# A nanobody against a ChrR-like cupin

The surface covered by this nanobody combined several strands with their neighbouring loops, offering aromatic and aliphatic side chains, exposed backbone and a number of acidic groups. It belonged to a ChrR-like cupin domain-containing protein from Mycobacteriaceae, of which the sequence here may be just one domain.

Target sequence: MAKFVTTQDQRWASAYLAGFNVEECRLWDKGNLFAGIFKLPKGFVFPHHSHRSWVQIFVLDGQIRVDLDGHEPKSISAGGYYFVEPGDPHVETVEEDLTAFVTTAENREALNEAFI

Starting nanobody: QVQLVESGGGLVQAGGSLRLSCAASGRTGSTIAMGWFRQAPGKERESVAAISWDLDVAHYADSVKGRFTISRDNSKNTVYLQMNSLKPEDTAVYYCAAFVRDYGESYKISSYWGQGTQVTVSS

Here is the predicted structure of the unmutated complex.
Amino acid sequence: MAKFVTTQDQRWASAYLAGFNVEECRLWDKGNLFAGIFKLPKGFVFPHHSHRSWVQIFVLDGQIRVDLDGHEPKSISAGGYYFVEPGDPHVETVEEDLTAFVTTAENREALNEAFI
Amino acid sequence: QVQLVESGGGLVQAGGSLRLSCAASGRTGSTIAMGWFRQAPGKERESVAAISWDLDVAHYADSVKGRFTISRDNSKNTVYLQMNSLKPEDTAVYYCAAFVRDYGESYKISSYWGQGTQVTVSS
Repeated sequence: MAKFVTTQDQRWASAYLAGFNVEECRLWDKGNLFAGIFKLPKGFVFPHHSHRSWVQIFVLDGQIRVDLDGHEPKSISAGGYYFVEPGDPHVETVEEDLTAFVTTAENREALNEAFI
Repeated sequence: QVQLVESGGGLVQAGGSLRLSCAASGRTGSTIAMGWFRQAPGKERESVAAISWDLDVAHYADSVKGRFTISRDNSKNTVYLQMNSLKPEDTAVYYCAAFVRDYGESYKISSYWGQGTQVTVSS
């Protein structure tokens, strides 16, 4: 059965991410995939971490810098996208108030950070 | 390599204050961020506060907002945690951490952690 979520249908709640409270709008969290929208303020830092599953991040608004082993730092702005493999260590820094669409395998808890 | 030295922990009565310091020495890259973490007995380590180095913007766990302030020394890699209105729930070992990009090693990110300093808040 199709589901429709307009911006007016979005349900925003406080959630923990990297040990800090952020705004989260859950879109899908059933069985094989999590999808949600996150709002993060400028200056927010994800400490050095990895995930046990892949994570895809599509930037809807704002800008985030990704520091990933083996790569020059990259700043991703609206319309941009990045992807981290399971076990890839990285640090993220929110450079401009961020709204991002995030997906990961399994469920919401697969997004939890394994700090390094 | 980077070494982190924490100081300022101790025993304090509820409602009291402590100021933690963390000095980083020895560097081969650039600091991405520094922060404070804590771990109470039987609990997982949690983030308390962090500051992005080039943006110089801090953020805090909700449990400490309004009571704790992270700050940095503009001239060196040193961070402080001013802890006011302390509660028994703040009792933990507090760790300083630094996340550093080492451009000379293929952009390797390194985490450095202090040994921890005990903060005990009695009721």

Residues were numbered sequentially along each chain, without an antibody numbering scheme. All structures and outcomes came from computation, and none was measured in an assay. At each step, a script applied edits to the running best, and the variant was compared with that design.

## CDR2 and the target's aromatic patch

Step 1 combined V57K, H59K and S110V, giving a predicted loss. In CDR2, K57 still lay against target G43 and K59 against target F20 and F44, but the hydrogen bond from binder H59 to the target's G43 backbone disappeared. CDR3 position 110 only grazed target H48, before and after. Lysine may have suited the aromatic patch less well than a histidine ring.

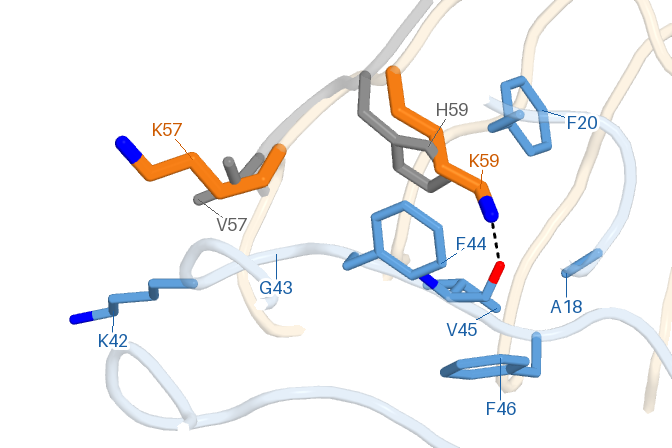
Binder edits H59K and V57K near target F20, G43 and F44, with old side chains gray, new ones orange and target residues blue. Only one of the repeated predictions is pictured each time, with dashes for its possible hydrogen bonds; the text counts only contacts that most of the models share.

## CDR3 along the acidic loop

Step 2 introduced Y107R and S111R, and the variant was expected to be a far weaker binder. In CDR3, Y107 had rested on target H71, E72 and P73 and hydrogen-bonded to E72, while S111 had bonded to target H48 and the I116 backbone. Arginine might seem suited to an acidic neighbourhood, but the variant could not be placed reliably, leaving the cause unclear.

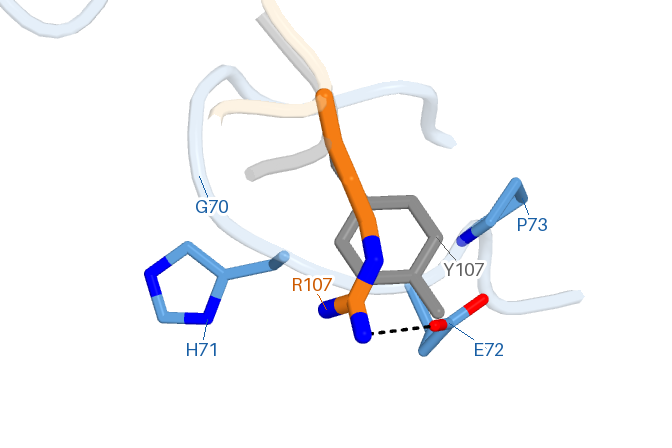
Binder edit Y107R beside target G70, H71, E72 and P73.

In step 3, R101E and I109Y brought a large predicted loss. Binder R101 had formed a salt bridge with target D67, and its CDR3 neighbour I109 had nestled against target H48 and D67. No dependable complex emerged. Glutamate would have put like charges together, and tyrosine may have crowded the same spot.

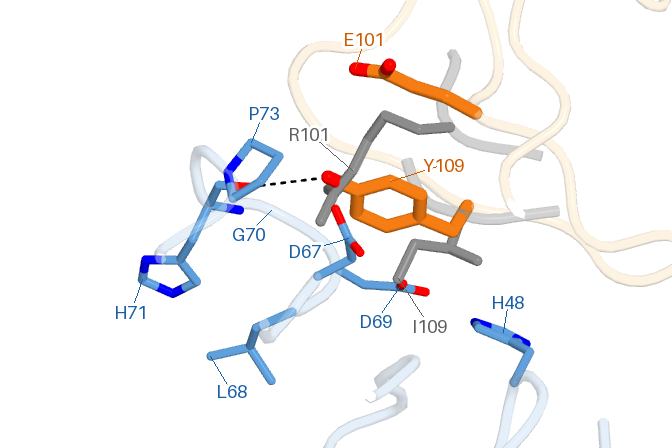
Binder edits I109Y and R101E near target H48, D67 and D69.

## The central strands and their edges

Step 4 paired H59W with F99Y, for a predicted loss. Binder W59 still touched target F20 and F44 but lacked histidine's bond to the G43 backbone. In CDR3, Y99 kept phenylalanine's contacts with target P47 and H48 and added V91. That extra reach did not carry the pair, perhaps because of the missing bond or tryptophan's bulk.

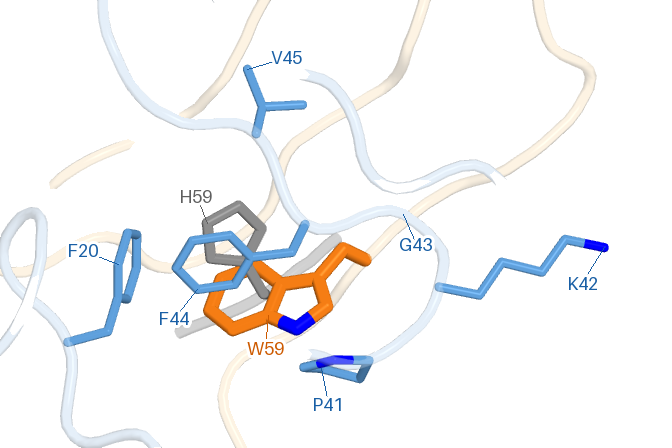
Binder edit H59W beside target F20, G43 and F44.

A33P and Y103G, in step 5, were expected to make a much weaker binder. In CDR1, P33 retained alanine's contact with target V45 and reached V91, which binder I32 stopped touching. CDR3 position 103 had no lasting target contact in either form. These contacts did not explain so large a loss; altered loop shapes were one possibility.

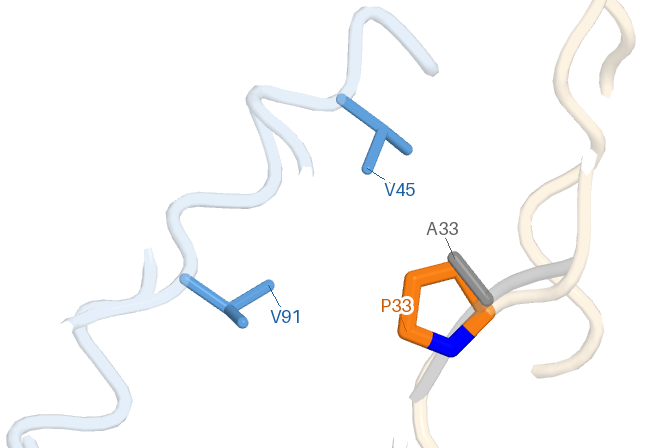
Binder edit A33P next to target V45 and V91.

Step 6 tried I32F with S111Y, and the predicted loss was large. Binder I32 had fitted against target D67 and V91, and binder S111 had supplied a small hydrogen-bonding group beside target H48. The variant's placement was uncertain, and either aromatic ring could have been too bulky.

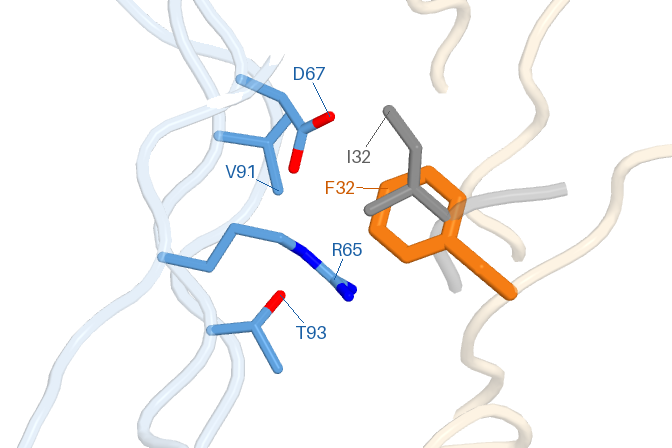
Binder edit I32F near target R65, D67, V91 and T93.

Step 7 joined F99Y to Y107G and produced a predicted gain. Binder Y99 again added target V91 to its contacts. G107 gave up tyrosine's hold on target H71, E72 and P73 and instead made a backbone-to-backbone hydrogen bond with target G70. Glycine's flexibility may have helped the loops meet. Since F99Y had also appeared in a losing pair, its value was unsettled, but both edits entered the running best.

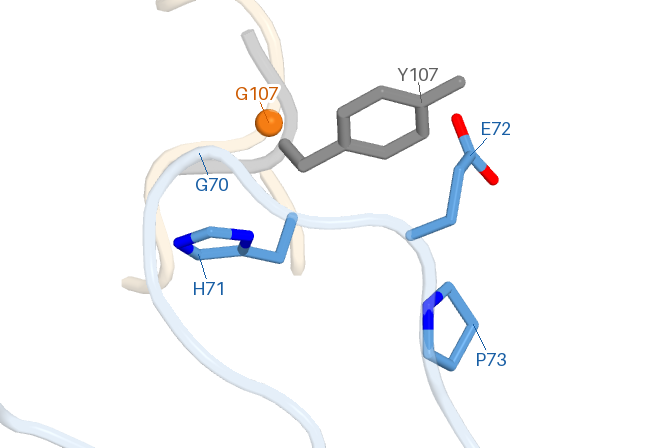
Binder edit Y107G alongside target G70, H71, E72 and P73.

With A33I, D54W and H59L, step 8 was expected to yield a far weaker binder. Binder I33 reached target V91 as well as V45, while binder I32 lost V91, echoing step 5. In CDR2, W54 gave up aspartate's salt bridge to target R65 and hardly met the surface. L59 kept target F20 and F44 but lost P41. Greater hydrophobicity apparently did not make up for the forfeited contacts.

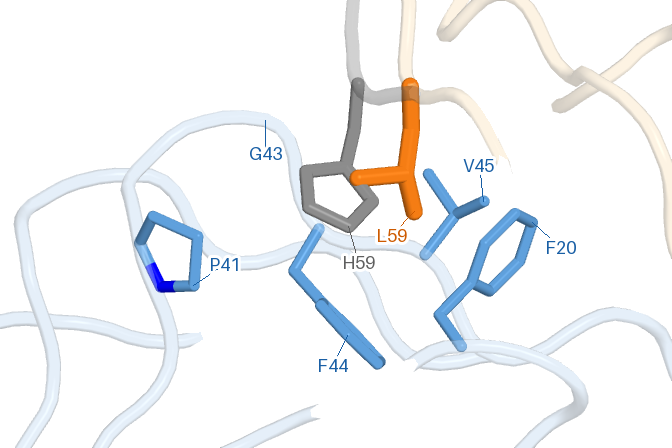
Binder edit H59L beside target F20, P41 and F44.

Step 9 made the edits S52T and S111A, resulting in a large predicted loss. S52, in CDR2, had only brushed target V45 and T93. Alanine at binder position 111 removed the hydroxyl available for hydrogen bonding near target H48. That was a plausible cost, but without a trustworthy modelled complex it remained a guess.

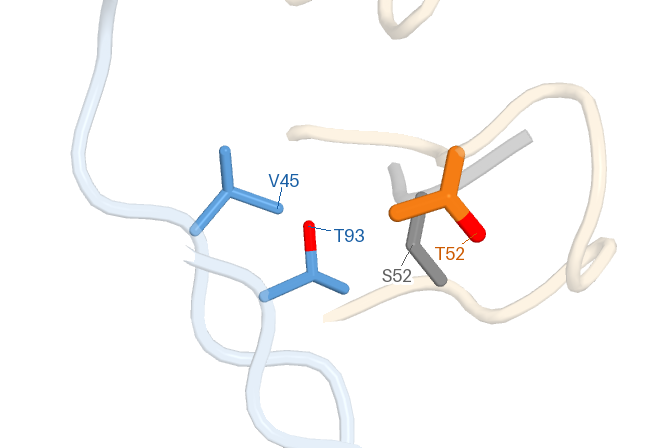
Binder edit S52T near target V45 and T93.

Step 10 brought together L55H, Y99E and G107D, and a much weaker binder was expected. L55, in CDR2, had leaned on target E95, binder Y99 had covered target P47, H48 and V91, and binder G107 had bonded to target G70. The variant found no reliable position. It had exchanged a ring for a charge at a largely nonpolar site and added an acid beside an already acidic loop, either of which could have hurt.

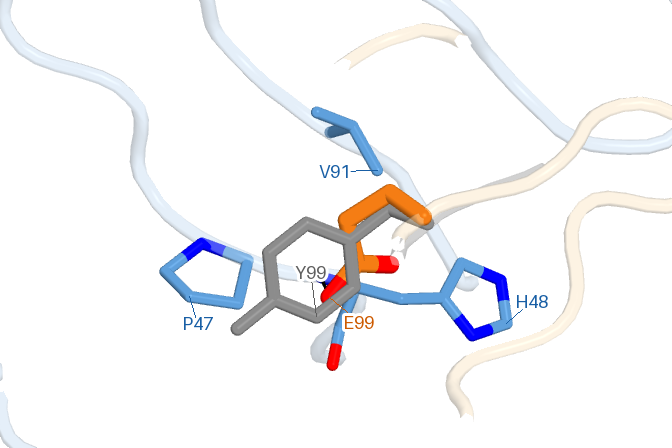
Binder edit Y99E by target P47, H48 and V91.

## Around target H48 and the flanking loops

In step 11, I109R and S111T led to a large predicted loss. Binder R109 gained a salt bridge with target D67 and a hydrogen bond to the target's H71 backbone, and T111 preserved serine's hydrogen bonding. Elsewhere, binder Y99 lost target H48, binder F37 and A50 lost their contacts, and binder R101 came close to the like-charged target R65. The new salt bridge seemed to come at the expense of the surrounding fit.

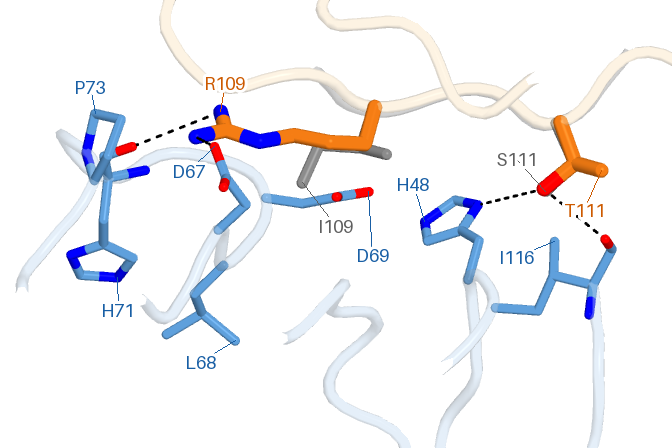
Binder edits I109R and S111T near target H48, D67, H71 and I116.

Step 12 combined S106P with S111M and was expected to give a far weaker binder. In CDR3, P106 lay against target G70 and H71, where serine had made only glancing contact. Binder M111 touched target H48 but lacked serine's hydrogen bonds to it and to the target's I116 backbone, and binder Y99 lost H48 too. Disturbing the contacts around this histidine may have outweighed the added packing.

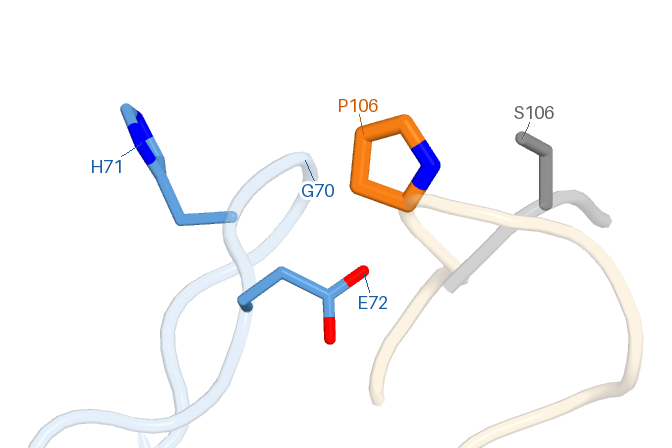
Binder edit S106P beside target G70, H71 and E72, with the old binder laid onto the new pose.

S52I, V57I and S111D followed in step 13, with a predicted gain. Binder I52 settled against target G43 and T93, apparently filling space that serine had left open. I57 touched target K42 and G43, as valine had. Binder D111 lost the bond to the target's I116 backbone but both hydrogen-bonded to and pressed against target H48, a suitable partner for a short carboxylate. None of the edits was tested alone, and all passed into the running best.

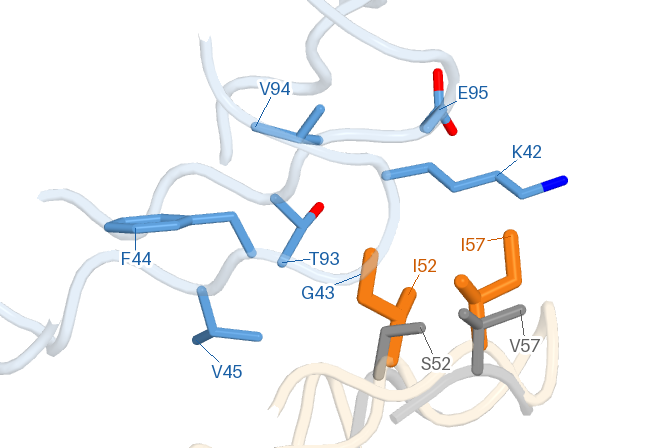
Binder edits S52I and V57I near target K42, G43 and T93.

## Around target D67 and T93

Step 14 tested I52N, R101L and I109Y, and a large loss was predicted. Binder I52 had covered target G43 and T93, and binder I109 had touched target H48, D67, D69 and V91. Leucine could reproduce neither R101's salt bridge to target D67 nor its hydrogen bonds to the target's L68 and H71 backbone. As in step 3, editing binder positions 101 and 109 together left no credible pose.

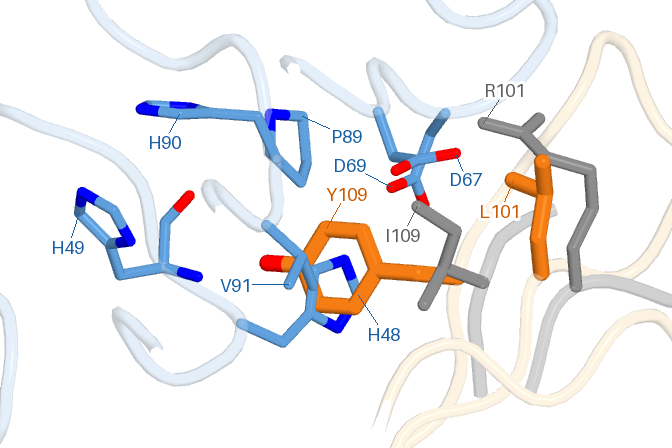
Binder edits I109Y and R101L near target H48, D67, D69 and V91, with the variant laid onto the earlier design's pose.

The step 15 variant, carrying I32V, Y99D and K108R, was expected to be a much weaker binder. Binder I32 had contacted target D67, while K108 in CDR3 had merely skimmed target D69 and G70. Binder Y99 had spanned target V45, P47, H48 and V91, which a short, charged aspartate could hardly do. This was the most drastic edit, though the uncertain pose prevented assigning blame.

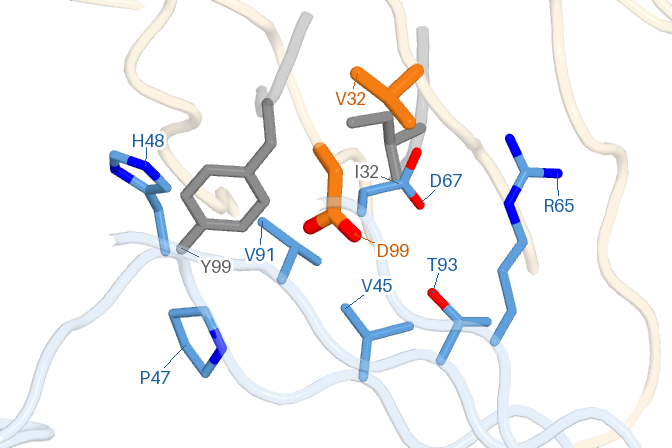
Binder edits Y99D and I32V near target V45, P47, H48, D67 and V91.

Step 16 introduced I32K, I52Y and I57A, for a large predicted loss. The binder's isoleucines had met target D67, G43 and T93, and K42 and G43, respectively. Although lysine offered a charge complementary to target D67, no convincing complex formed in the prediction. Compact, branched side chains may have fitted these sites better.

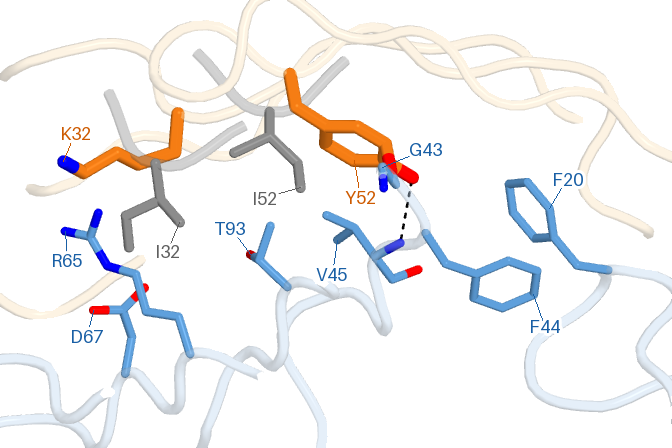
Binder edits I52Y and I32K near target G43, D67 and T93.

## The rim, from target E72 to the aromatic patch

Step 17 made S30N, I57V and E105R, and the result was expected to be a stronger binder. CDR1 position 30 stayed clear of the target, and the restored V57 kept its contacts with target K42 and G43. In CDR3, E105 had lacked a steady partner, whereas R105 lay along target E72 and formed a salt bridge with it. Reversing a charge beside the acidic loop was the likeliest explanation, although it was not isolated. This variant became the running best.

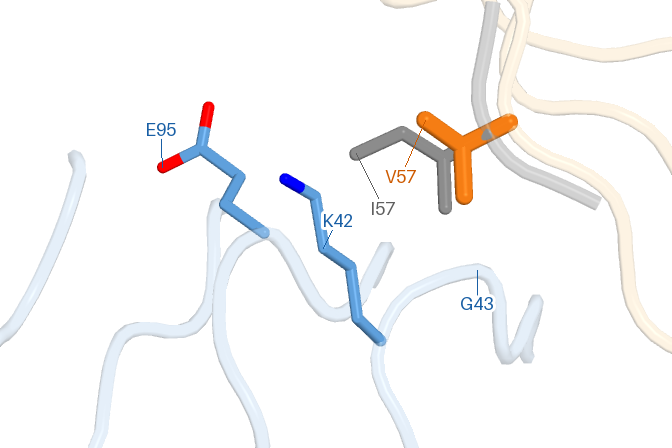
Binder edit I57V beside target K42, G43 and E95.

In step 18, L55A, R105Y and S106V caused a large predicted loss. Binder A55 no longer reached target E95, and Y105 only skimmed the loop where arginine had paired with target E72. Binder V106 kept the backbone bond to target G70 but lost serine's contacts with H71 and E72. Each edit removed contacts, so the cost may have been shared.

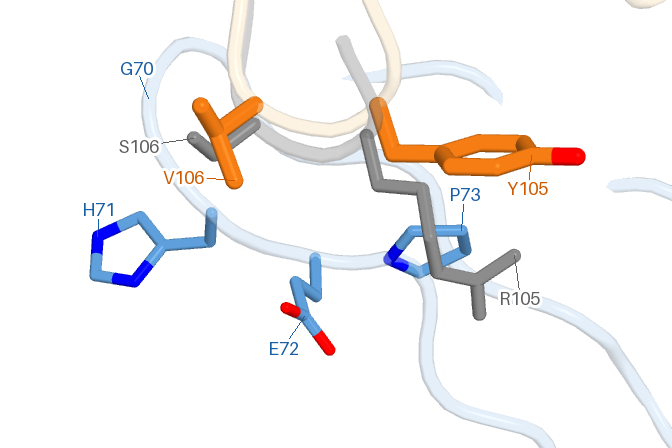
Binder edits S106V and R105Y along target G70, H71, E72 and P73.

Step 19 applied H59L, R105K and D111E, from which a far weaker binder was expected. Binder H59 had touched target F20, P41, G43 and F44, while R105 and D111 had engaged target E72 and H48. The variant could not be positioned with confidence even though its charges were conserved. Side-chain length and shape may have mattered, but H59L had also featured in an earlier loss.

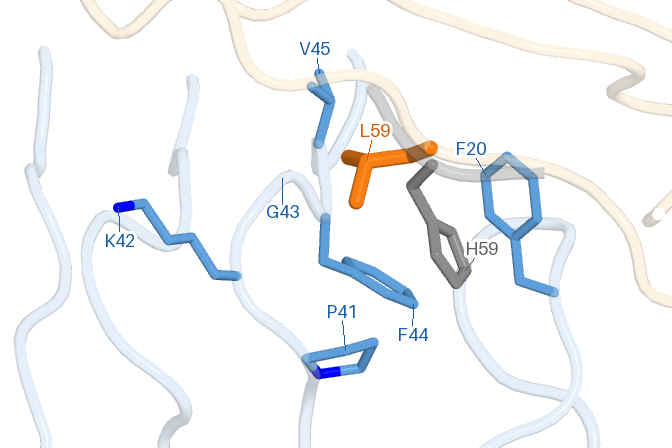
Binder edit H59L near target F20, P41, G43 and F44, with the variant laid onto the earlier design's pose.

## What the target wanted from a binder

The overall best was the step 17 design, which differed from the start by S30N, S52I, F99Y, E105R, Y107G and S111D. It was expected to be a far stronger binder than the starting nanobody, and its interface was modelled with confidence.

Final nanobody: QVQLVESGGGLVQAGGSLRLSCAASGRTGNTIAMGWFRQAPGKERESVAAIIWDLDVAHYADSVKGRFTISRDNSKNTVYLQMNSLKPEDTAVYYCAAYVRDYGRSGKISDYWGQGTQVTVSS

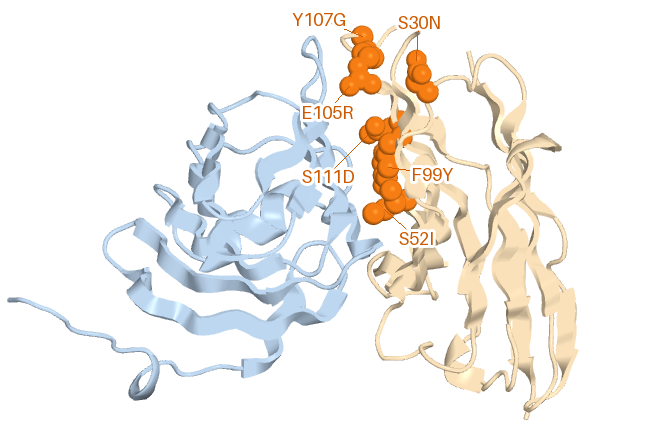
The whole final complex, with the target pale blue, the binder pale orange and side chains that differ from the start as orange spheres.

Because edits always came in groups, the preferences at individual positions were inferences. Along the target's acidic loop, the predictions favored binder arginines at 101 and 105, facing target D67 and E72, with S106 and G107 bonding to the target's G70 backbone. Around target H48, they favored an aromatic ring at binder position 99, isoleucine at 109 and a short hydrogen-bonding residue at 111, where the best design had aspartate.

On the strands, the predictions favored compact nonpolar binder residues: I32 by target D67, A33 on V45, I52 against G43 and T93, L55 on E95, and valine or isoleucine at 57. Binder H59 was preferred over every alternative tried against the target's F20 and F44 patch.

The predictions argued against acids at binder positions 99, 101 and 107, bulkier residues at 32, 33 and 109, and long or aromatic ones at 111. Above all, they disfavored variants that bought a new contact while loosening the existing fit around target H48 and D67.